# Design review: an antibody Fv against UPF0102 protein AB57_1130

The target was UPF0102 protein AB57_1130 from *Acinetobacter baumannii*, and the site chosen on it poses a mixed chemical problem. Strands in the middle present an exposed tryptophan beside small and polar residues. On one side lies a helix carrying lysines and a glutamate; on the other, a phenylalanine, a tyrosine and an arginine sit close together. A binder has to cover the greasy parts without stranding the charges around them.

Every structure and every outcome below came from a computer model; nothing was measured at the bench, and whether any of these designs truly binds is unknown.

The binder was an antibody Fv. Its residues carry the prefix H: or L: for heavy or light chain, target residues carry none, and numbering runs sequentially along each chain. Each variant was compared with the reference, meaning the best design so far.

Target sequence: MLVAQQLGQWAEQTALKLLKEQNYEWVASNYHSRRGEVDLIVKRGNELIFVEVKARGQGNYGQACEMVTLSKQKKIIKTAMRFLQRYPSYQDFYCRFDVICFDFPQKIAKTVQQDFSKFHYDLQWIENAFTLD

Starting binder, the first reference: VH: DVQLQESGPSLVKPSQTLSLTCSVTGDTKDIIAWSWIRKFPGNRLEYMGFVQDTGTTYYNPSLKSRISITRDTSKNQYYLDLNSVTTEDTATYYCANGNLDYWGQGTLVTVSA VL: DIVLTQSPATLSVTPGNSVSLSCRASQSVSSSLHWYQQKSHESPRLLIKYASTRLSGIPSRFSGSGSGTDFTLSINSVETEDFGMYFCQQSFSQNWTFGGGTKLEIK

Predicted starting complex, target first:
Amino acid sequence: MLVAQQLGQWAEQTALKLLKEQNYEWVASNYHSRRGEVDLIVKRGNELIFVEVKARGQGNYGQACEMVTLSKQKKIIKTAMRFLQRYPSYQDFYCRFDVICFDFPQKIAKTVQQDFSKFHYDLQWIENAFTLD
Amino acid sequence: DVQLQESGPSLVKPSQTLSLTCSVTGDTKDIIAWSWIRKFPGNRLEYMGFVQDTGTTYYNPSLKSRISITRDTSKNQYYLDLNSVTTEDTATYYCANGNLDYWGQGTLVTVSA
Amino acid sequence: DIVLTQSPATLSVTPGNSVSLSCRASQSVSSSLHWYQQKSHESPRLLIKYASTRLSGIPSRFSGSGSGTDFTLSINSVETEDFGMYFCQQSFSQNWTFGGGTKLEIK
């Protein structure tokens, strides 16, 4: 498994733990449609959150963590709409799109071990990072 | 309501593959993921993993690459394959939904020569 | 893995009395801790989810409390139908784990 794939998997697992610490309940992971994918879907009360998870090493320095391209936003929104069509009990929930980003200032070399929790990283959790409008 | 029922062999020989089917009936419109759990002699429960309707899976690391959980959503059937079994895989196997609030009745599988 | 330690292993009680069952986690699970009942020859039955939320149809004599590492299932005025095994389960980490169980038996 590539180091980038290991970092992405760690980031999704860690993001889900952070969400659970805020009393969100897991609904689905890596939900696919023909038009895109949503990394995590969680709920709390009457809120349904579609979450994009990003992780970056120093090799990706200079990209804004909270930025999701308009093209990616449209793909996530289309996938969220497919989800609501497939599972109609969620259609009455207040929906929101968040980004959770892990930024590692040090370079993550391919020789680095898999315990990314021991590295220093900056965390950003951007609620309502984009909307359906 | 949702009803789950496990089916498959009750006796499997060591080194073979244990294959079980979970058949689901009732209202599943709000259920996204399906789980397998086993209970060993002595009342120890082990979560084995899940499959989502899109095919996304999670497997318990203790089962490594021996486990495969698959689905056929058109039949409302969910499958467990556990390869290379030993007598230590003797347990009652349950299927459940992803958040474990609906459980099947369980099926005892004995692994013995 | 997050280890869940349940105590006591066996709890003998006269019907009508109240009991508390303990579940301790080796590290914080926040509120992602759930309680199950399993009677002889039956499947586990979810009683309490997320530490304190009782499922529909579960008698009000069952209640759950706690967060982090220490959790309690309380049964007020135990009834004869309550005897059996009780398990806790955490869903905080990706690798979900169960406690070893507490047997509730008649004194």
């Amino acid at each position: 498994m590539l180091v980038a794939q290991q970092l992405g998997q760690w980031a999704e697992q860690t993001a889900l733990k952070l969400l659970k610490e805020q009393n969100y309940e897991w609904v689905a992971s890596n939900y696919h449609s023909r038009r895109g994918e949503v990394d995590l879907i969680v709920k709390r009360g009457n809120e349904l959150i579609f979450v994009e998870v990003k992780a970056r090493g120093q090799g990706n320095y200079g990209q804004a963590c909270e930025m999701v391209t308009l093209s990616k936003q449209k793909k996530i929104i289309k996938t969220a709409m497919r989800f609501l069509q497939r599972y109609p009990s969620y259609q009455d929930f207040y929906c929101r799109f968040d980004v959770i980003c892990f930024d590692f200032p040090q370079k993550i070399a391919k020789t680095v071990q898999q315990d990314f929790s021991k590295f220093h990283y900056d965390l950003q959790w951007i609620e309502n990072a984009f909307t359906l409008d | 309501d949702v009803q789950l029922q496990e089916s498959g062999p009750s006796l499997v020989k060591p080194s073979q593959t244990l294959s079980l089917t979970c058949s689901v009936t009732g209202d599943t419109k709000d259920i996204i993921a399906w789980s397998w759990i086993r209970k060993f002699p002595g009342n120890r429960l082990e979560y084995m993993g899940f499959v989502q309707d899109t095919g996304t899976t999670y497997y318990n690391p203790s089962l490594k690459s021996r486990i495969s959980i698959t689905r056929d959503t058109s039949k409302n059937q969910y499958y467990l394959d556990l390869n290379s079994v030993t007598t230590e895989d003797t347990a009652t196997y349950y299927c459940a939904n992803g958040n474990l609030d609906y459980w099947g009745q369980g099926t005892l599988v004995t692994v013995s020569a | 893995d997050i280890v869940l330690t349940q105590s006591p292993a066996t709890l003998s009680v006269t019907p009508g009395n109240s009991v508390s069952l303990s579940c301790r986690a080796s590290q914080s699970v926040s509120s992602s801790l759930h309680w199950y009942q399993q009677k002889s020859h039956e499947s586990p039955r979810l009683l309490i989810k997320y530490a304190s939320t009782r499922l529909s149809g579960i008698p009000s004599r069952f209640s759950g409390s706690g967060s982090g590492t220490d959790f309690t299932l309380s049964i007020n005025s135990v009834e004869t139908e309550d005897f059996g095994m009780y398990f806790c389960q955490q869903s905080f980490s990706q690798n979900w784990t169960f406690g070893g169980g507490t047997k509730l038996e008649i004194k």

1. The first variant combined H:I32E in CDR-H1 with L:S31N in CDR-L1. H:I32 had packed against target F83 and Y87, while L:S31 only grazed N23. Introduced into this binder, the pair was predicted to be a setback for binding, and the reference stayed as it was. H:E32 now lay against V27 and Y87 and hydrogen-bonded to Y90, and L:N31 hydrogen-bonded to N23. A likely reason is that a charged side chain suited this greasy pocket poorly, and the new hydrogen bonds did not make up for it.

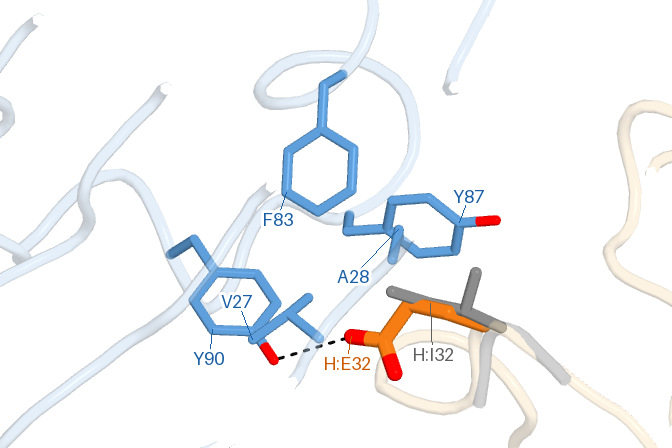
H:I32E beside target residues V27, A28, F83, Y87 and Y90, with the old side chain in gray, the new one in orange and the target's residues in blue. In every panel, a dashed line is a polar contact in that particular model; some don't hold up in repeat predictions, and the text doesn't count them.

2. The next variant carried H:I32Y in CDR-H1 and L:S30H in CDR-L1. The isoleucine packed on F83 and Y87 of the target, and L:S30 packed on E21. Should both edits be adopted, the model expected the target to be held far more weakly, so the reference was kept. The model could not place this variant dependably, which leaves no new contacts to interpret. Both new side chains are larger than the old ones, and crowding may have contributed, though neither edit was tested alone.

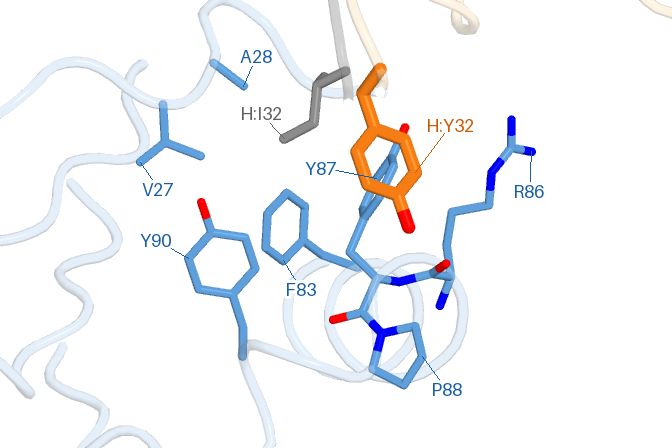
H:I32Y, with the variant laid onto the earlier design's pose, near target residues V27, A28, F83, R86, Y87, P88 and Y90.

3. Two neighbors in CDR-H2 changed together here, H:F50N and H:Q52N. H:F50 had packed on the target's W26; H:Q52 had packed on A28 and hydrogen-bonded to the backbone of S29. The pair appeared strongly detrimental to binding in the prediction, and the reference did not change. Again no reliable placement emerged. Asparagine is small and polar, so it probably offered W26 a poor substitute for an aromatic ring, but the share owed to each edit is unknown.

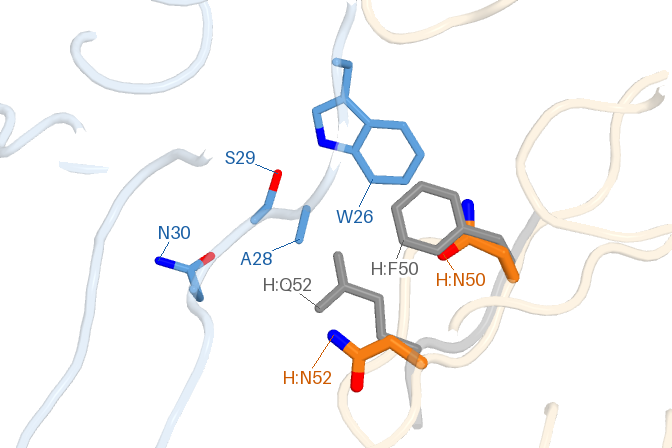
H:F50N and H:Q52N, with the variant laid onto the earlier design's pose, near target residues W26, A28, S29 and N30.

4. Attention turned to the light chain, with L:Y50E in CDR-L2 and L:F92I in CDR-L3. L:Y50 packed on target E25, and L:F92 on K17, K20 and E21. This variant would bind the target about equally well, probably, and it was not carried forward. L:E50 still lay against E25, now with like charges close together, and L:I92 kept K17 and K20 but not E21. Elsewhere L:K49 formed a salt bridge with E25, and L:S91 and L:Q94 gained hydrogen bonds to K20 and S29. Those gains may have offset the repulsion.

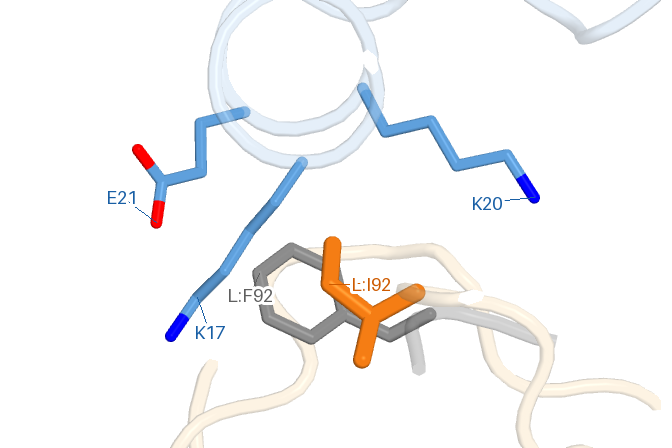
L:F92I near target residues K17, K20 and E21.

5. The fifth variant joined H:I31M in CDR-H1 to H:D53V in CDR-H2. H:I31 made only marginal contact with the target's Y87, whereas H:D53 formed a salt bridge with R86 and a hydrogen bond to Y87. Introduced into this binder, the two edits were predicted to be a setback for binding, and the reference stood. H:M31 touched Y87 as lightly as before, and so did H:V53. Valine cannot pair with an arginine, so the lost salt bridge is the likely reason.

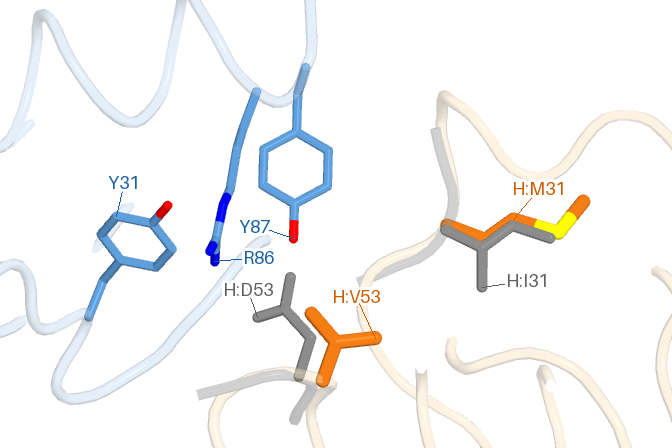
H:I31M and H:D53V near target residues Y31, R86 and Y87.

6. H:K29I in CDR-H1 was paired with H:F50G in CDR-H2. The lysine had brushed R86, Y87 and P88 of the target, and H:F50 packed on W26. Should these edits be adopted, the target was expected to be held far more weakly; the reference remained. The binder settled in a different pose, and neither new residue kept steady contact with the target. Glycine has no side chain to cover W26, which probably contributed, although the pair cannot be separated.

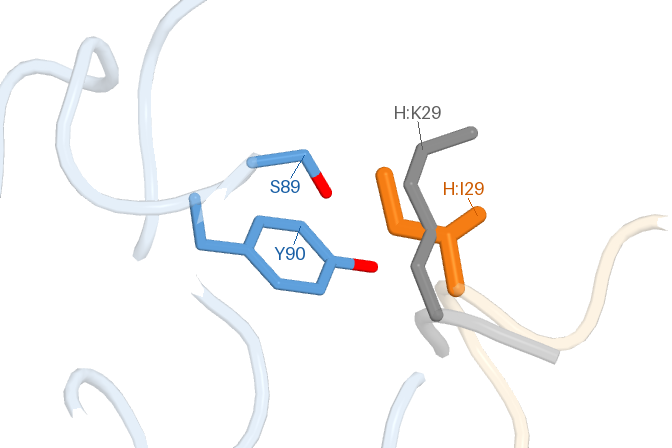
H:K29I, with the old binder laid onto the new pose, near target residues S89 and Y90.

7. This variant changed CDR-H3 with H:N99E and CDR-L3 with L:F92Y. H:N99 had made slight contact with the target's W26, and L:F92 packed on K17, K20 and E21. The combination appeared beneficial to binding in the prediction, and it became the new reference. H:E99 formed a salt bridge with K43, while L:Y92 packed on K17 and E21 and hydrogen-bonded to E21. Opposite charge at one position, and a hydroxyl added to an aromatic ring at the other, plausibly account for the gain, in unknown proportion.

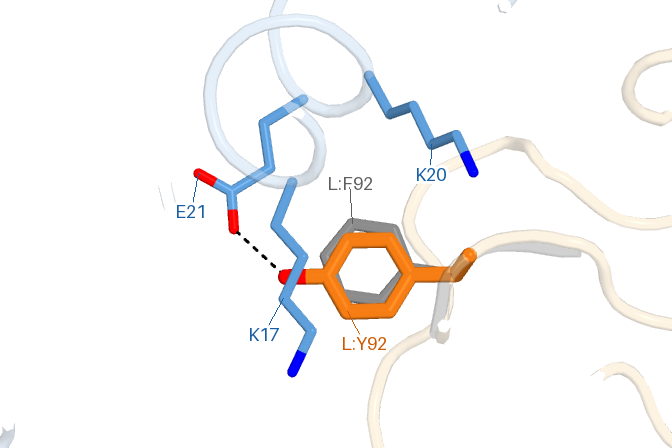
L:F92Y near target residues K17, K20 and E21.

8. H:K29M in CDR-H1 came with H:D53F in CDR-H2. H:K29 lay lightly against target residues R86, Y87 and P88, and H:D53 held R86 by a salt bridge and Y87 by a hydrogen bond. The variant would bind the target far worse, probably, and the reference was retained. The pose shifted: H:M29 had no steady partner, and H:F53 packed on I77, M81, C95 and F97 instead. A large greasy side chain may have favored that greasy patch over the intended site.

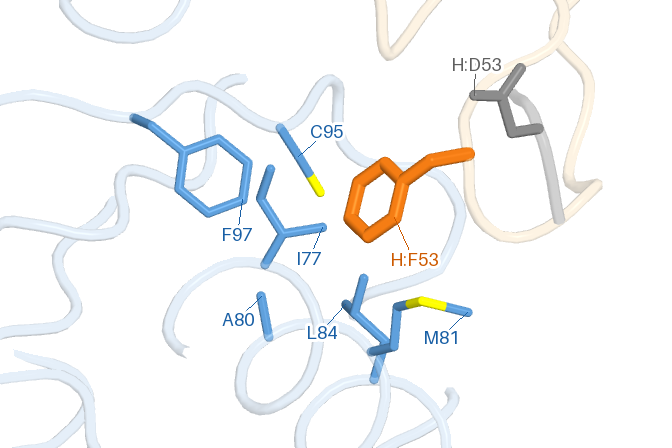
H:D53F, with the old binder laid onto the new pose, near target residues I77, A80, M81, L84, C95 and F97.

9. H:D30V in CDR-H1 was tried with L:Y92Q in CDR-L3. H:D30 packed on and hydrogen-bonded to the target's S89, while L:Y92 packed on K17 and E21 and hydrogen-bonded to E21. Introduced into this binder, the pair was predicted to be a severe setback for binding, and the reference was unchanged. H:V30 found no steady contact, and L:Q92 packed only on K20. Valine cannot hydrogen-bond through its side chain and glutamine has no ring, so both edits could have contributed.

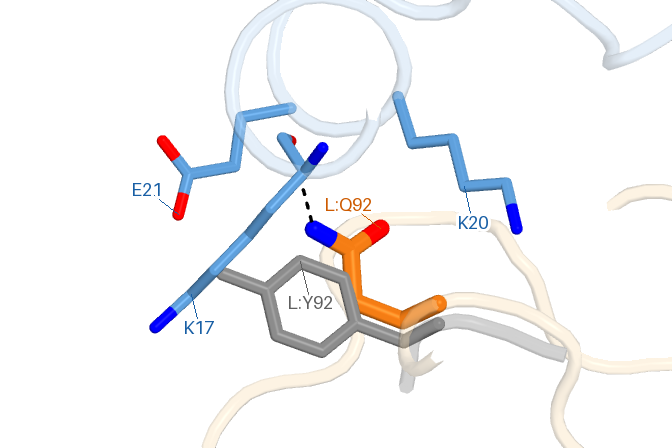
L:Y92Q near target residues K17, K20 and E21.

10. Next came H:F50W in CDR-H2 and L:S31K in CDR-L1. H:F50 packed on target W26, and L:S31 barely reached N23. Should the two be adopted, the target was predicted to be held more tightly, and this variant became the reference. The listed contacts hardly changed: H:W50 packed on W26, and L:K31 stayed at the margin of N23. Tryptophan's larger aromatic surface is a plausible source of the gain, but the lysine's part was not isolated.

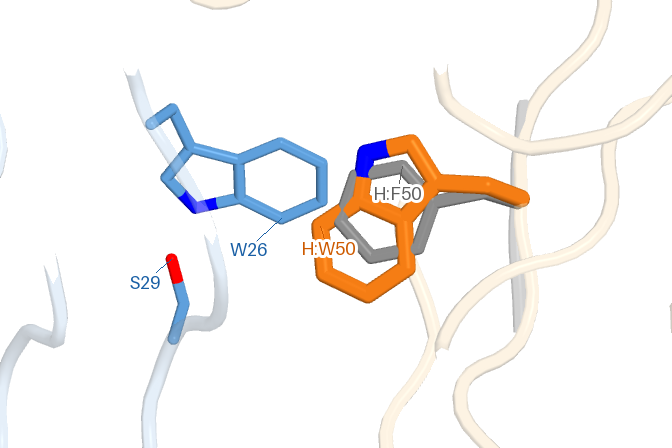
H:F50W near target residues W26 and S29.

11. Both edits of this variant fell in CDR-H1, H:D30N and H:I32F. H:D30 hydrogen-bonded to the target's S89, and H:I32 packed on F83 and Y87. Together they appeared strongly detrimental to binding, as modelled, and the reference held. Yet H:N30 kept the hydrogen bond to S89, and H:F32 kept F83 and Y87 while adding A28. The contacts do not explain the result.

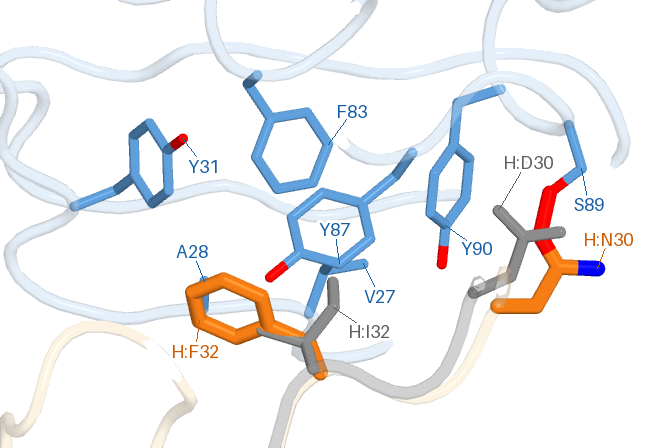
H:D30N and H:I32F near target residues V27, A28, Y31, F83, Y87, S89 and Y90.

12. H:W50F and H:D53E, both in CDR-H2, were combined. H:W50 packed on the target's W26, and H:D53 made its salt bridge with R86 and hydrogen bond to Y87. The variant would bind the target worse, probably, and was set aside. Every one of those contacts survived with the new side chains, so the contacts offer no explanation. The smaller ring at H:50 and the longer acid at H:53 are both candidates.

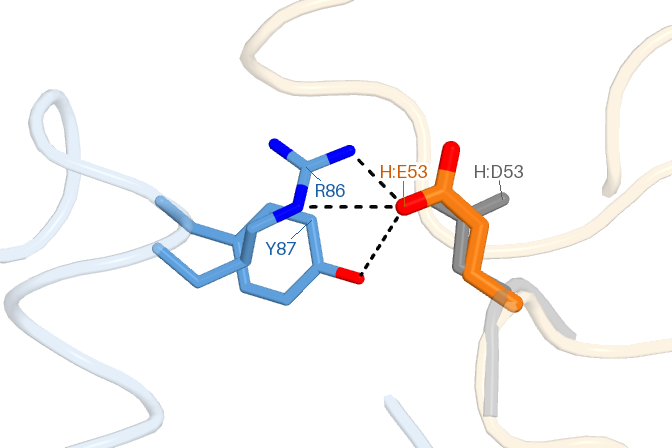
H:D53E near target residues R86 and Y87.

13. H:I32V in CDR-H1 accompanied H:T54Y in CDR-H2. H:I32 packed on F83 and Y87 of the target; H:T54 packed on Y31 and hydrogen-bonded to H32 through its own backbone. Introduced into this binder, the pair was predicted to be a neutral change for binding, and the reference stayed. H:V32 kept both aromatic neighbors, and H:Y54 packed on N30, Y31 and H32 and hydrogen-bonded to the backbone of S29. Valine is greasy like isoleucine, which fits the small effect.

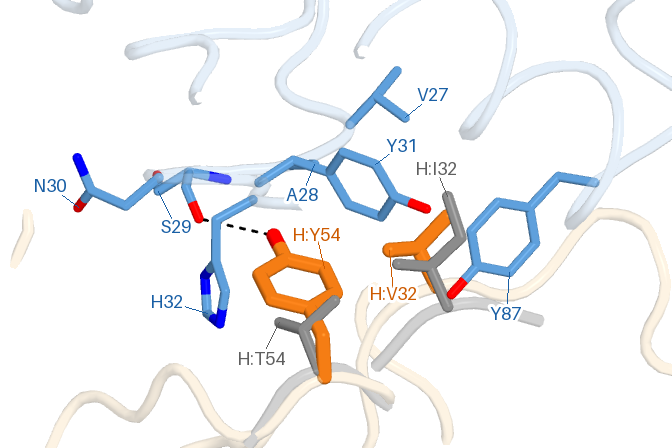
H:I32V and H:T54Y near target residues V27, A28, S29, N30, Y31, H32 and Y87.

14. This variant joined H:A33V in CDR-H1 to L:S93D in CDR-L3. H:A33 had only slight contact with the target's W26, and L:S93 likewise with K17. Should both be adopted, the target was predicted to be held more tightly, and the variant became the reference. H:V33 now packed on W26, and L:D93 formed a salt bridge with K17, while L:Q94 lost its hydrogen bond to Q13. Added greasy surface and a matched charge are the probable reasons, not separable here.

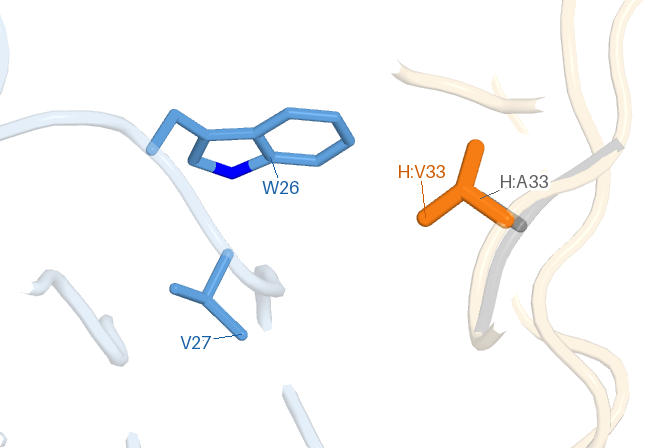
H:A33V near target residues W26 and V27.

15. H:D53L in CDR-H2 was combined with L:Y92Q in CDR-L3. H:D53 held target R86 and Y87 as before; L:Y92 packed on K17, K20 and E21, with hydrogen bonds to E21 and, from its backbone, to K20. The pair appeared strongly detrimental to binding in the prediction, and the reference remained. H:L53 and L:Q92 only skimmed their former partners. The L:D93 salt bridge with K17 and the packing of L:S30 on E21 also disappeared, while L:Q94 regained its hydrogen bond to Q13. Losing a charge and an aromatic ring together probably cost more than that bond returned.

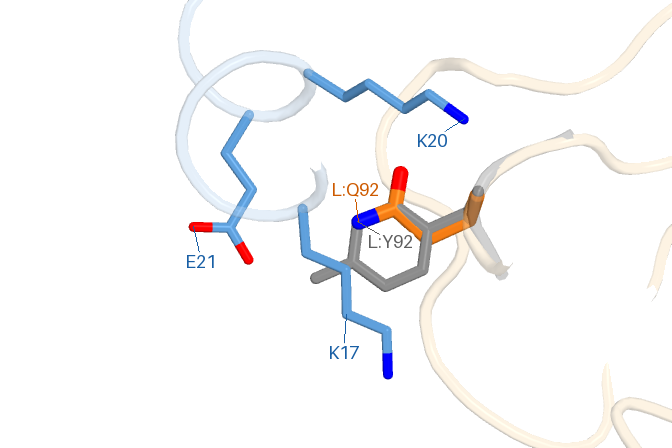
L:Y92Q near target residues K17, K20 and E21.

The best design overall was therefore the variant from paragraph 14. It carried H:A33V, H:F50W, H:N99E, L:S31K, L:F92Y and L:S93D, and was predicted to bind far better than the starting binder.

Final binder sequence: VH: DVQLQESGPSLVKPSQTLSLTCSVTGDTKDIIVWSWIRKFPGNRLEYMGWVQDTGTTYYNPSLKSRISITRDTSKNQYYLDLNSVTTEDTATYYCANGELDYWGQGTLVTVSA VL: DIVLTQSPATLSVTPGNSVSLSCRASQSVSKSLHWYQQKSHESPRLLIKYASTRLSGIPSRFSGSGSGTDFTLSINSVETEDFGMYFCQQSYDQNWTFGGGTKLEIK

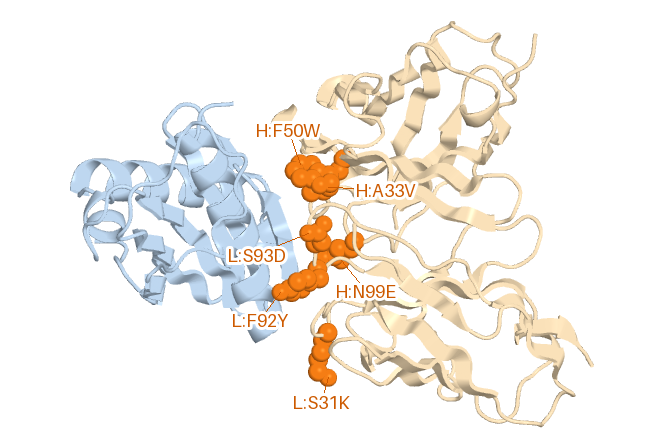
The whole final complex, with the target in pale blue, the binder in pale orange and the side chains that differ from the start as orange spheres.

## What this target wants from a binder

The predictions favored a broad aromatic side chain at H:50 over W26, with tryptophan in the best design and asparagine or glycine in variants that fared far worse. Valine at H:33 added cover for the same tryptophan. At H:32, near F83 and Y87, they favored a compact greasy residue: valine was tolerated, while glutamate, tyrosine and phenylalanine all appeared in losing pairs.

Charge matching mattered alongside this. Aspartate at H:53, facing R86 and Y87, is best left alone, since every replacement came in a variant predicted to be weaker, even glutamate, which kept the contacts. Aspartate at H:30, near S89, also looks worth keeping, though it was never changed by itself. Acids at H:99 and L:93 found K43 and K17, although H:E99 also sits near E25, a like charge to watch. At L:92, beside K17, K20 and E21, tyrosine was favored and glutamine was not.

What to avoid, on these predictions, is a greasy replacement for H:D53 or a small or polar one at H:50. Because every variant changed two residues at once, these lessons describe patterns across pairs, and testing the edits singly would sharpen them.